# Fitting a nanobody to the hemocin immunity protein

A tyrosine in a loop near the C-terminus of the hemocin immunity protein, from Pasteurellaceae, marked one edge of this binding site. The starting nanobody gathered charged side chains from its CDR2 loop around that tyrosine, while CDR1 followed the target's tail and CDR3 reached in among its helices.

Target sequence: MGVIGPHEGKELDLMLRGLKNLALFYTDYNIPDGFIPYLESGFFKVKKIRINISNKNFFYYYIIYKQKHKRKAKKLSLLLEKSKNCFNSNYERKIGKLLGYSKDDIEFYIETCIYNTINLIP

Starting nanobody: QVQLQESGGGLVQPGGSLRLSCAASGFTFSSYGMSWVRQAPGEGREWVSSIRARDGKTWYADSVKGRFTIARDNVKNTLYLLMDSLKSDDTAVYYCARIQKPFGYYSWGQGTQVTVSS

Folding the sequences together gives this model.
Amino acid sequence: MGVIGPHEGKELDLMLRGLKNLALFYTDYNIPDGFIPYLESGFFKVKKIRINISNKNFFYYYIIYKQKHKRKAKKLSLLLEKSKNCFNSNYERKIGKLLGYSKDDIEFYIETCIYNTINLIP
Amino acid sequence: QVQLQESGGGLVQPGGSLRLSCAASGFTFSSYGMSWVRQAPGEGREWVSSIRARDGKTWYADSVKGRFTIARDNVKNTLYLLMDSLKSDDTAVYYCARIQKPFGYYSWGQGTQVTVSS
């Protein structure tokens, strides 16, 4: 059985070790300070994506990646946009794979949140 | 604004019991799966337990199965963790979290400290 949030607090270490290609943060769960030197040096890149929930409500996603994974970061951004107003298990599996989660963690996450109302606000 | 406020922690002896509470506001509580996570000093966050929206199905980490019970009250917008048979390894700050896509959870509380000490 998987767990929820297995990469929480470990994203930088996993990315530095090459075990995670993309990290995802958002407006109210900002990029951890440990990333700052790597972003300033250009070792990591950030893609900022605005997600509009309604006319007056929005938030940002922040995708952290190395330059060699720019295409994966773009693919993740498109999946996040497609999934913003619906729950689609196939999109969630693709997102989870891009973020480097295991199959067990992906399927557990899907099972635990499949009955949620659409999760538009982090 | 989503807000989660944990309470009910304290100092207990091994074998003791505690009930943690999490008051939720700023979202439709009943529509979301909820989790308890914990963090011991110098360690990462560890998933403890989850409860699904609508049908209330529950899951537990192997380390707490049979000792902890997650529950929710959708009238009071409150999540609970009933902890029995506490061990020193259960010492941690406990956080309430909303299960949130994509592949994470959302926690805004300060947490509540549980200390199990002989």

All structures and outcomes here are computed predictions, and none was measured in an experiment. Residues are numbered sequentially along each chain, without an antibody numbering scheme. Every mutation was in the nanobody, and each variant was made from, and compared with, the best design so far.

## CDR2 and the target's tail

R54T shortened a CDR2 arginine that lay against target Y115. The variant ranked much lower. Threonine only grazed the tyrosine, and although nanobody Y32 gained a hydrogen bond, S31 and G33 lost theirs to target T117 and N116. The long arginine may have helped seat both loops on the tail.

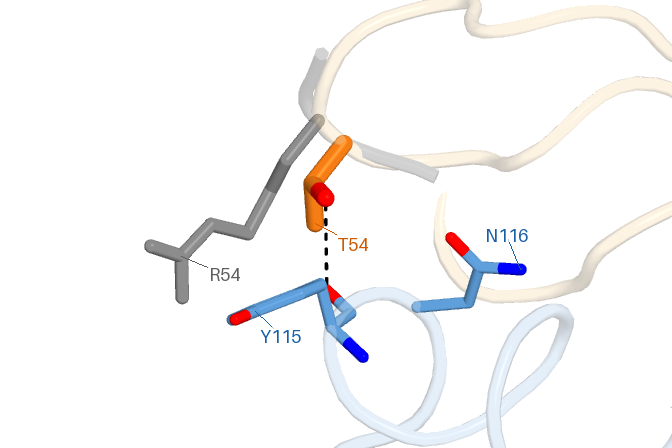
R54T beside target Y115 and N116, with the old side chain gray, the new one orange and target residues blue. In every panel, a dashed line is a polar contact in that particular model; only those that persist from model to model count as bonds in the text.

R52V/I99T replaced an arginine that hydrogen-bonded to the backbone of target E111 and touched T112 and Y115, along with a CDR3 isoleucine whose backbone bonded to target N116. This pair ranked far lower, and the nanobody could not be placed reliably. Valine lacks arginine's reach and polar tip, but either mutation could have been responsible.

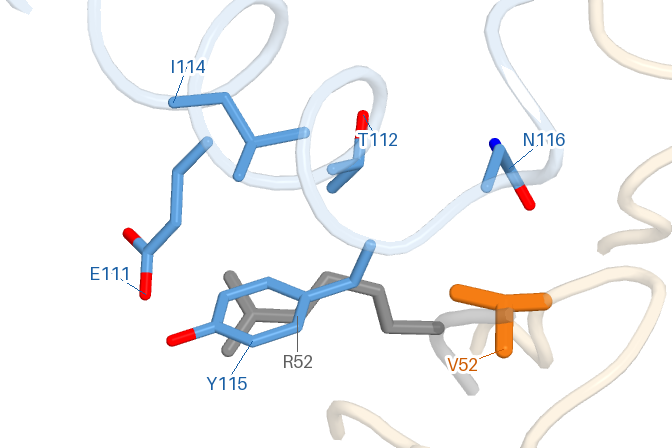
R52V near target E111, T112 and Y115.

R52F changed that arginine alone, offering an aromatic ring to target E111, T112 and Y115. It ranked much lower, with no dependable binding geometry. Neither phenylalanine nor valine can donate a side-chain hydrogen bond, which suggests that the bond to the target backbone mattered.

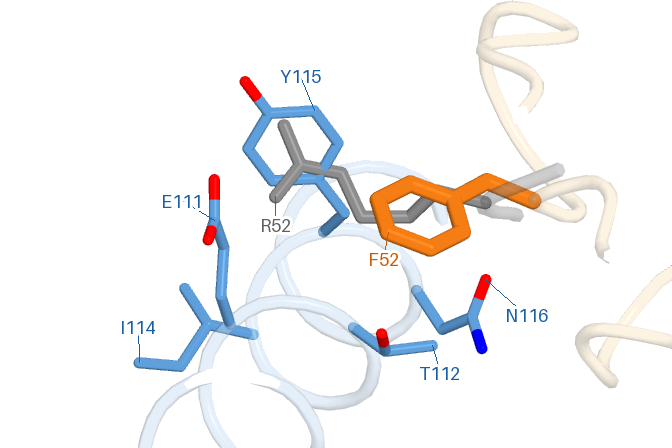
R52F with target E111, T112 and Y115.

R98Y altered the base of CDR3, where arginine brushed target I121 and P122. The result ranked far lower and had no trustworthy placement. Such faint contacts do not explain the drop, though the arginine may have supported the loop's shape.

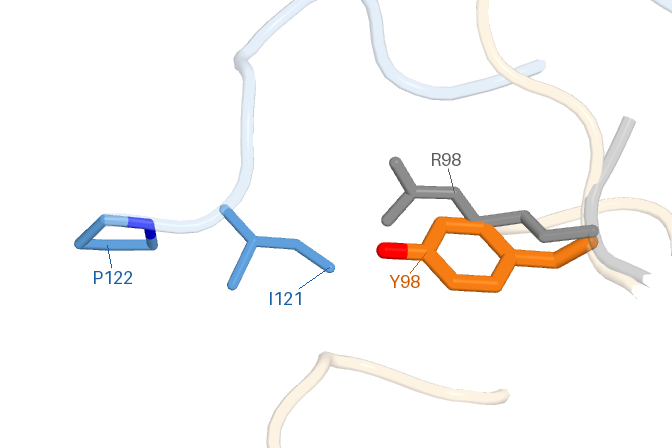
R98Y beside target I121 and P122.

S31R lengthened a CDR1 serine that bonded to target T117 through both backbone and side chain. It ranked about the same and was not kept. The backbone bond survived, and arginine lay against T117, perhaps making up for the lost hydroxyl bond.

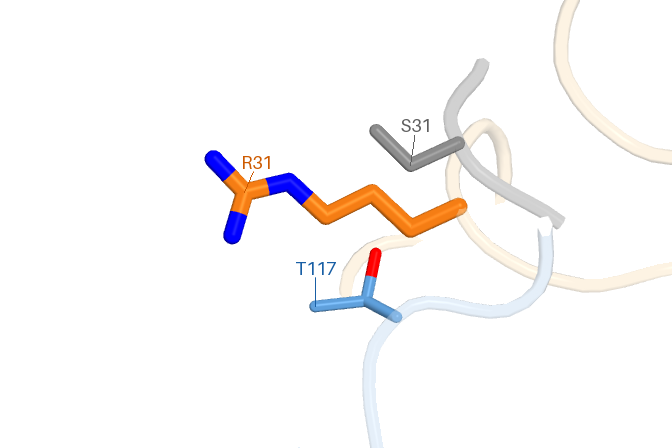
S31R next to target T117.

## CDR3 and the flanks of the site

K101N replaced a CDR3 lysine that formed a salt bridge with target E92, bonded to the backbones of S83 and C86, and touched N119. The variant ranked much lower. Asparagine kept the S83 bond, met target F87 and made a backbone bond to target Y109, but lost the other links. Lysine's long, positive side chain probably suited this cluster of carbonyls and an acid.

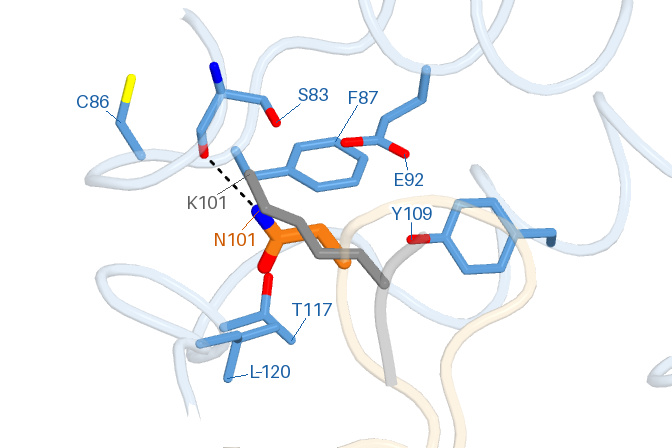
K101N among target S83, C86, F87, E92 and Y109.

D55P put proline in place of a CDR2 aspartate resting on target Y115. It ranked lower. Proline still touched the tyrosine, but nanobody R54 no longer did, so the constrained backbone may have bent the loop unfavorably.

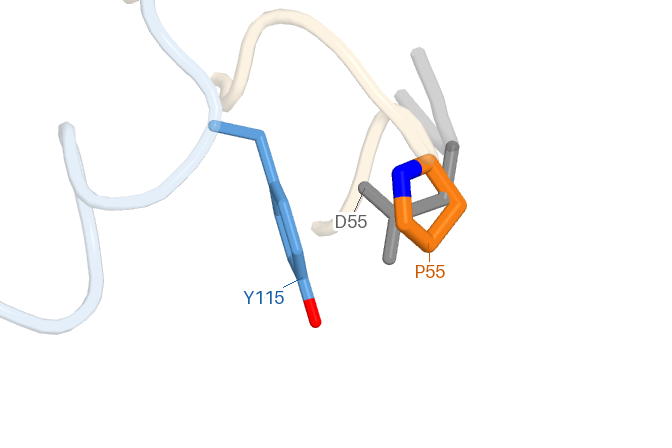
D55P against target Y115.

Y106W enlarged a CDR3 tyrosine that had no consistent contact with the target. This variant ranked far lower. Tryptophan reached target Y26 and I121, while CDR1 lost its hydrogen bonds to target T117 and N116. The new packing apparently came at the expense of the fit along the tail.

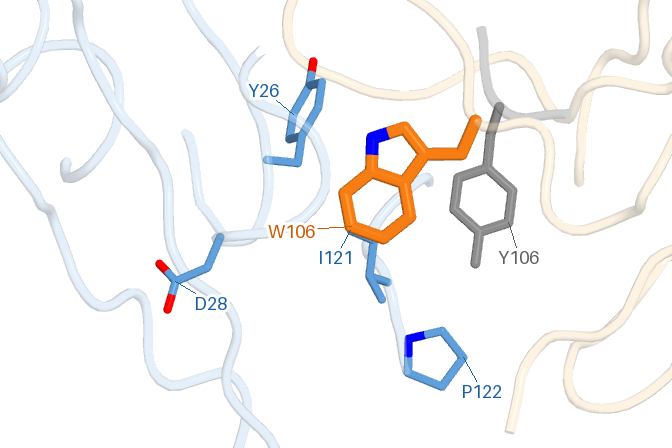
Y106W near target Y26 and I121.

W59Y/Y105T changed a CDR2 tryptophan covering target M1, F108, E111 and T112, and a CDR3 tyrosine that skimmed target Y26. Together they ranked lower. Nanobody Y59 gained a hydrogen bond to E111 but lost M1, and T105 settled against Y26. The smaller ring may have covered the helix less well, although its effect was not isolated.

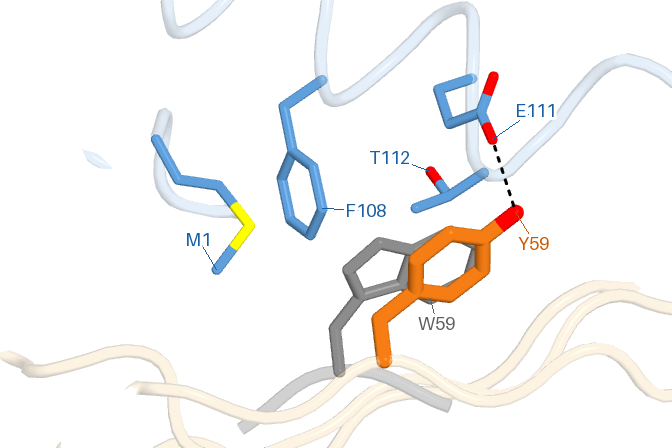
W59Y with target M1, F108, E111 and T112.

W59G/Q100F removed the same tryptophan side chain and replaced a CDR3 glutamine in light contact with target Y109, N119 and I121. The combination ranked much lower, leaving the complex uncertain. Loss of the broad ring is a plausible cause, but the added phenylalanine could also have interfered.

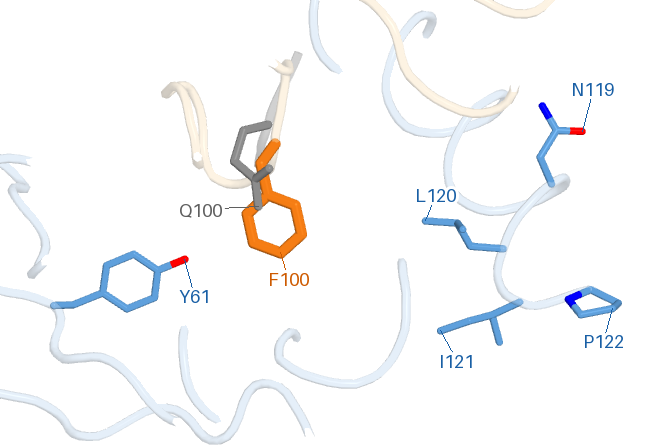
Q100F near target Y61, N119 and I121.

Y106D brought a negative charge to the CDR3 position whose tyrosine lacked a steady partner. It ranked lower. Aspartate contacted target Y26 and I121, while nanobody I99 lost its backbone bond to target N116. Both substitutions at 106 thus cost a bond to N116, hinting that tyrosine helped position the nanobody indirectly.

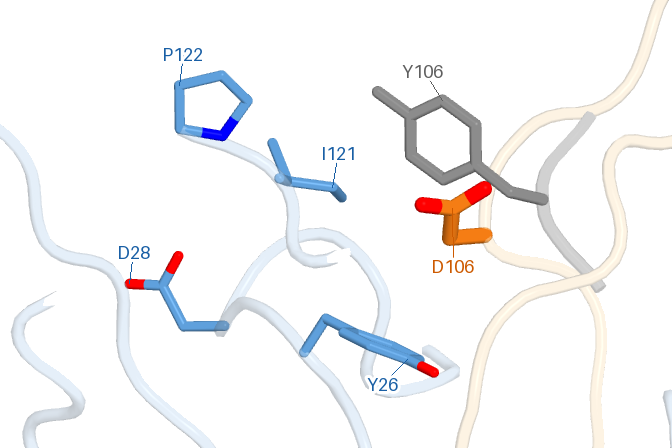
Y106D near target Y26 and I121.

## The helical pocket and its surroundings

F103W enlarged the CDR3 phenylalanine that sat among target E92, I95, G96, Y101, I106 and Y109 and bonded to Y109 through its backbone. The variant ranked far lower, and no reliable arrangement emerged. Tryptophan was probably too bulky for this pocket.

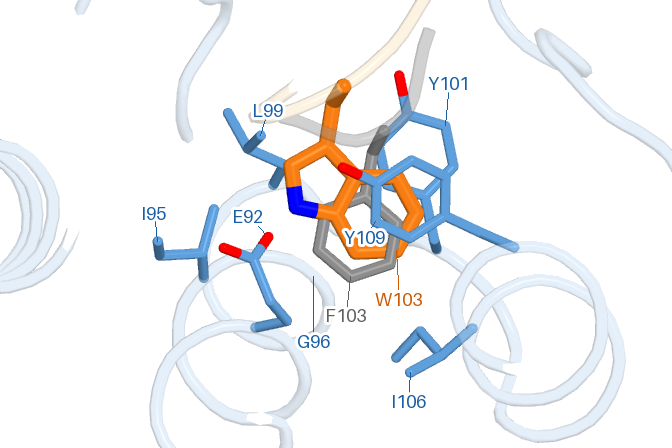
F103W among target I95, G96, Y101, I106 and Y109.

D55L/F103L placed leucines both in that pocket and at the aspartate touching target Y115. This pair ranked much lower, also without a credible placement. Leucine's shape may have fitted the pocket poorly, but the CDR2 mutation could equally have caused the fall.

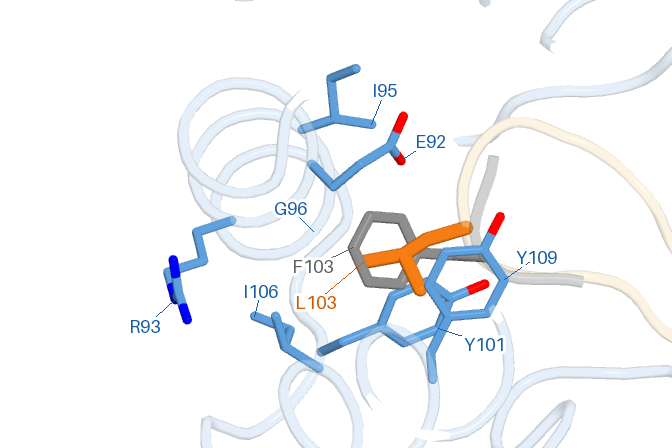
F103L with target I95, Y101, I106 and Y109.

G33A added a methyl group to a CDR1 glycine whose backbone bonded to target N116. It ranked higher and replaced the starting nanobody as the best design so far. Alanine preserved the bond and touched target T112, while nanobody I99 gained contact with target I4. The methyl likely filled a small gap, and it may also have steadied the backbone.

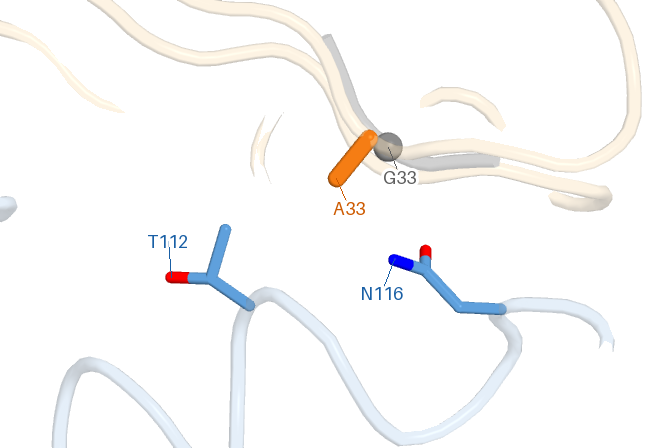
G33A beside target T112 and N116.

W59I/R98W, made with A33 in place, exchanged the tryptophan lying on target F108, E111 and T112 and the arginine grazing target P122. The variant ranked far lower and could not be positioned with confidence. Earlier variants involving either position had also dropped, so both mutations may have contributed.

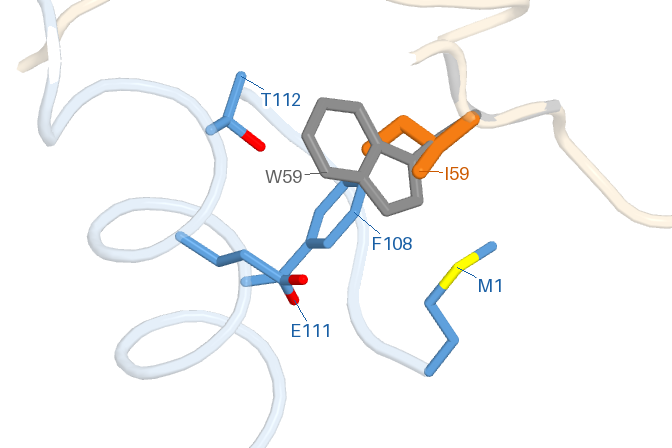
W59I laid onto the earlier design's pose, near target M1, F108, E111 and T112.

## The strand around target Y26 and neighboring surfaces

R54I/G104R replaced the arginine on target Y115 and a CDR3 glycine that just reached target G5 and E8. It ranked lower. Nanobody I54 stayed on Y115 and R104 met target L24 and Y26, but nanobody A53 and D55 lost touch with Y115. A looser CDR2 fit may have outweighed the new strand contacts, though the mutations were not tested separately.

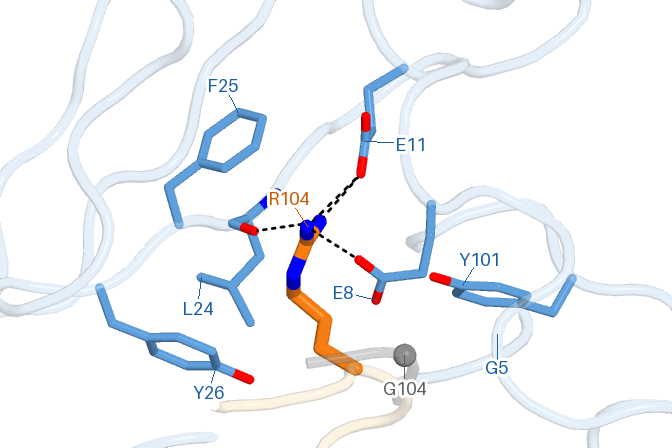
G104R near target G5, E8, L24 and Y26.

Y105S trimmed a tyrosine that, in the best design so far, lay against target F25 and Y26 and hydrogen-bonded to E8 and the backbones of L24 and F25. The variant ranked about level and was not carried forward. Serine retained only the Y26 contact, while CDR1 gained packing on target I118 and nanobody W108 bonded to target E8. These gains may have offset the missing ring.

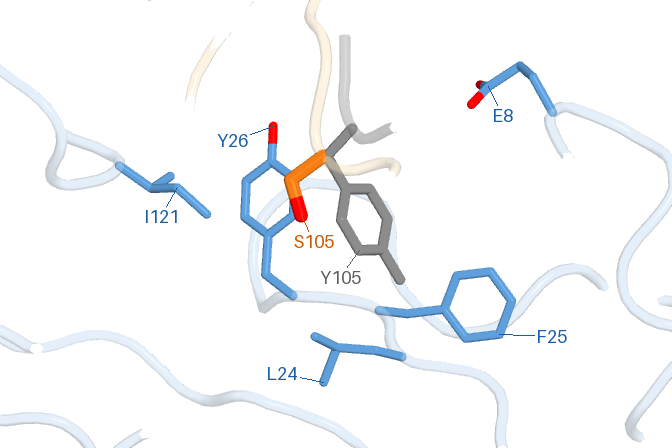
Y105S beside target E8, L24, F25 and Y26.

F103I put a branched aliphatic side chain where phenylalanine touched target E92, I95, G96, Y101, I106 and Y109. It ranked higher and was kept alongside G33A. Isoleucine contacted only Y101, I106 and Y109, and its backbone bonded to Y109, which nanobody Y106 now touched as well. Given the drops with tryptophan and with the leucine pair, isoleucine's particular compact shape may have let the loop sit better.

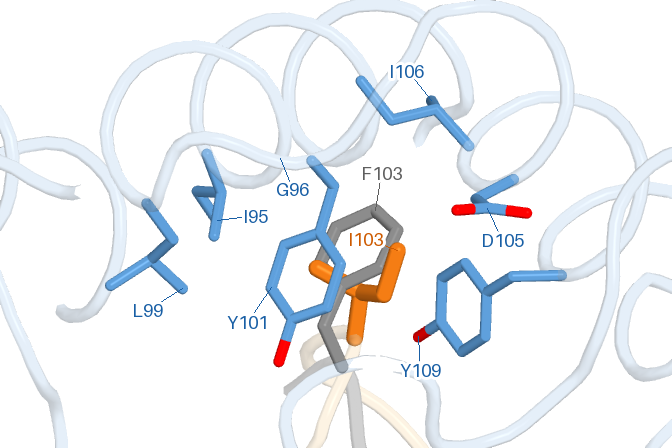
F103I among target Y101, I106 and Y109.

D55Y/Y105S changed the aspartate on target Y115 and the tyrosine that now rested on target Y26 and P122. The pair ranked higher, and both mutations were retained. Nanobody Y55 lay against Y115 and S105 against Y26, while nanobody Q100, Y106 and S107 gained hydrogen bonds to Y26. Aromatic packing may have suited Y115, and serine may have let CDR3 close around Y26. Y105S alone had been neutral before F103I was added, so neither mutation can take sole credit.

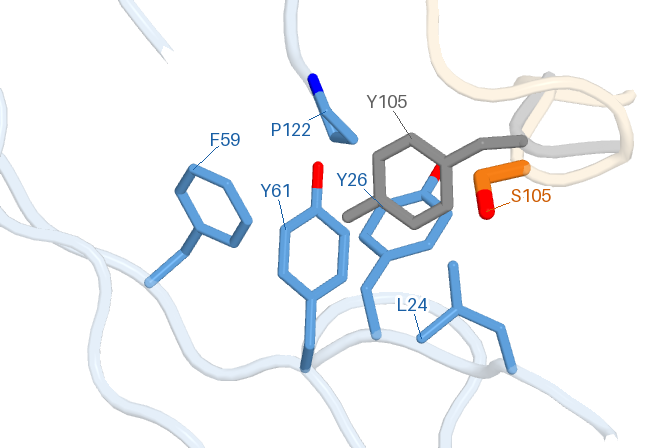
Y105S near target L24, Y26 and P122.

## The interface as a whole

The best design overall carried G33A/D55Y/F103I/Y105S. It ranked far higher than the start, and its interface was predicted with confidence.

Final nanobody: QVQLQESGGGLVQPGGSLRLSCAASGFTFSSYAMSWVRQAPGEGREWVSSIRARYGKTWYADSVKGRFTIARDNVKNTLYLLMDSLKSDDTAVYYCARIQKPIGSYSWGQGTQVTVSS

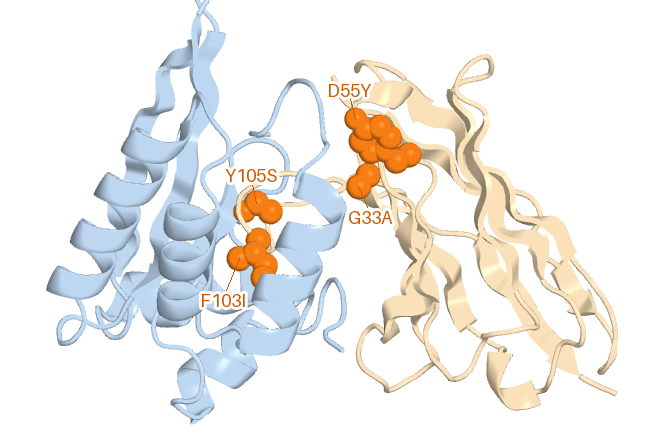
The final complex, with the target pale blue, the nanobody pale orange and the side chains that differ from the start as orange spheres.

Along the target's tail and the preceding helix, the predictions favored alanine at nanobody position 33, with CDR1's hydrogen bonds to target N116 and T117 intact. In CDR2 they favored arginine at 52 to reach target E111, arginine at 54 beside the tail, and a broad tryptophan at 59 over target F108 and T112.

In CDR3, the preferred residues were lysine at 101 for the backbones of target S83 and C86, and a compact isoleucine at 103 against target Y101, I106 and Y109. Serine at 105 beside target Y26 was favored together with tyrosine at 55 on target Y115. Nanobody R98 and Y106 were best left alone, despite their sparse initial contacts.

The predictions argued against tryptophan in the pocket, proline at 55, hydrophobic replacements at 52, and new contacts gained at the cost of hydrogen bonds to target N116.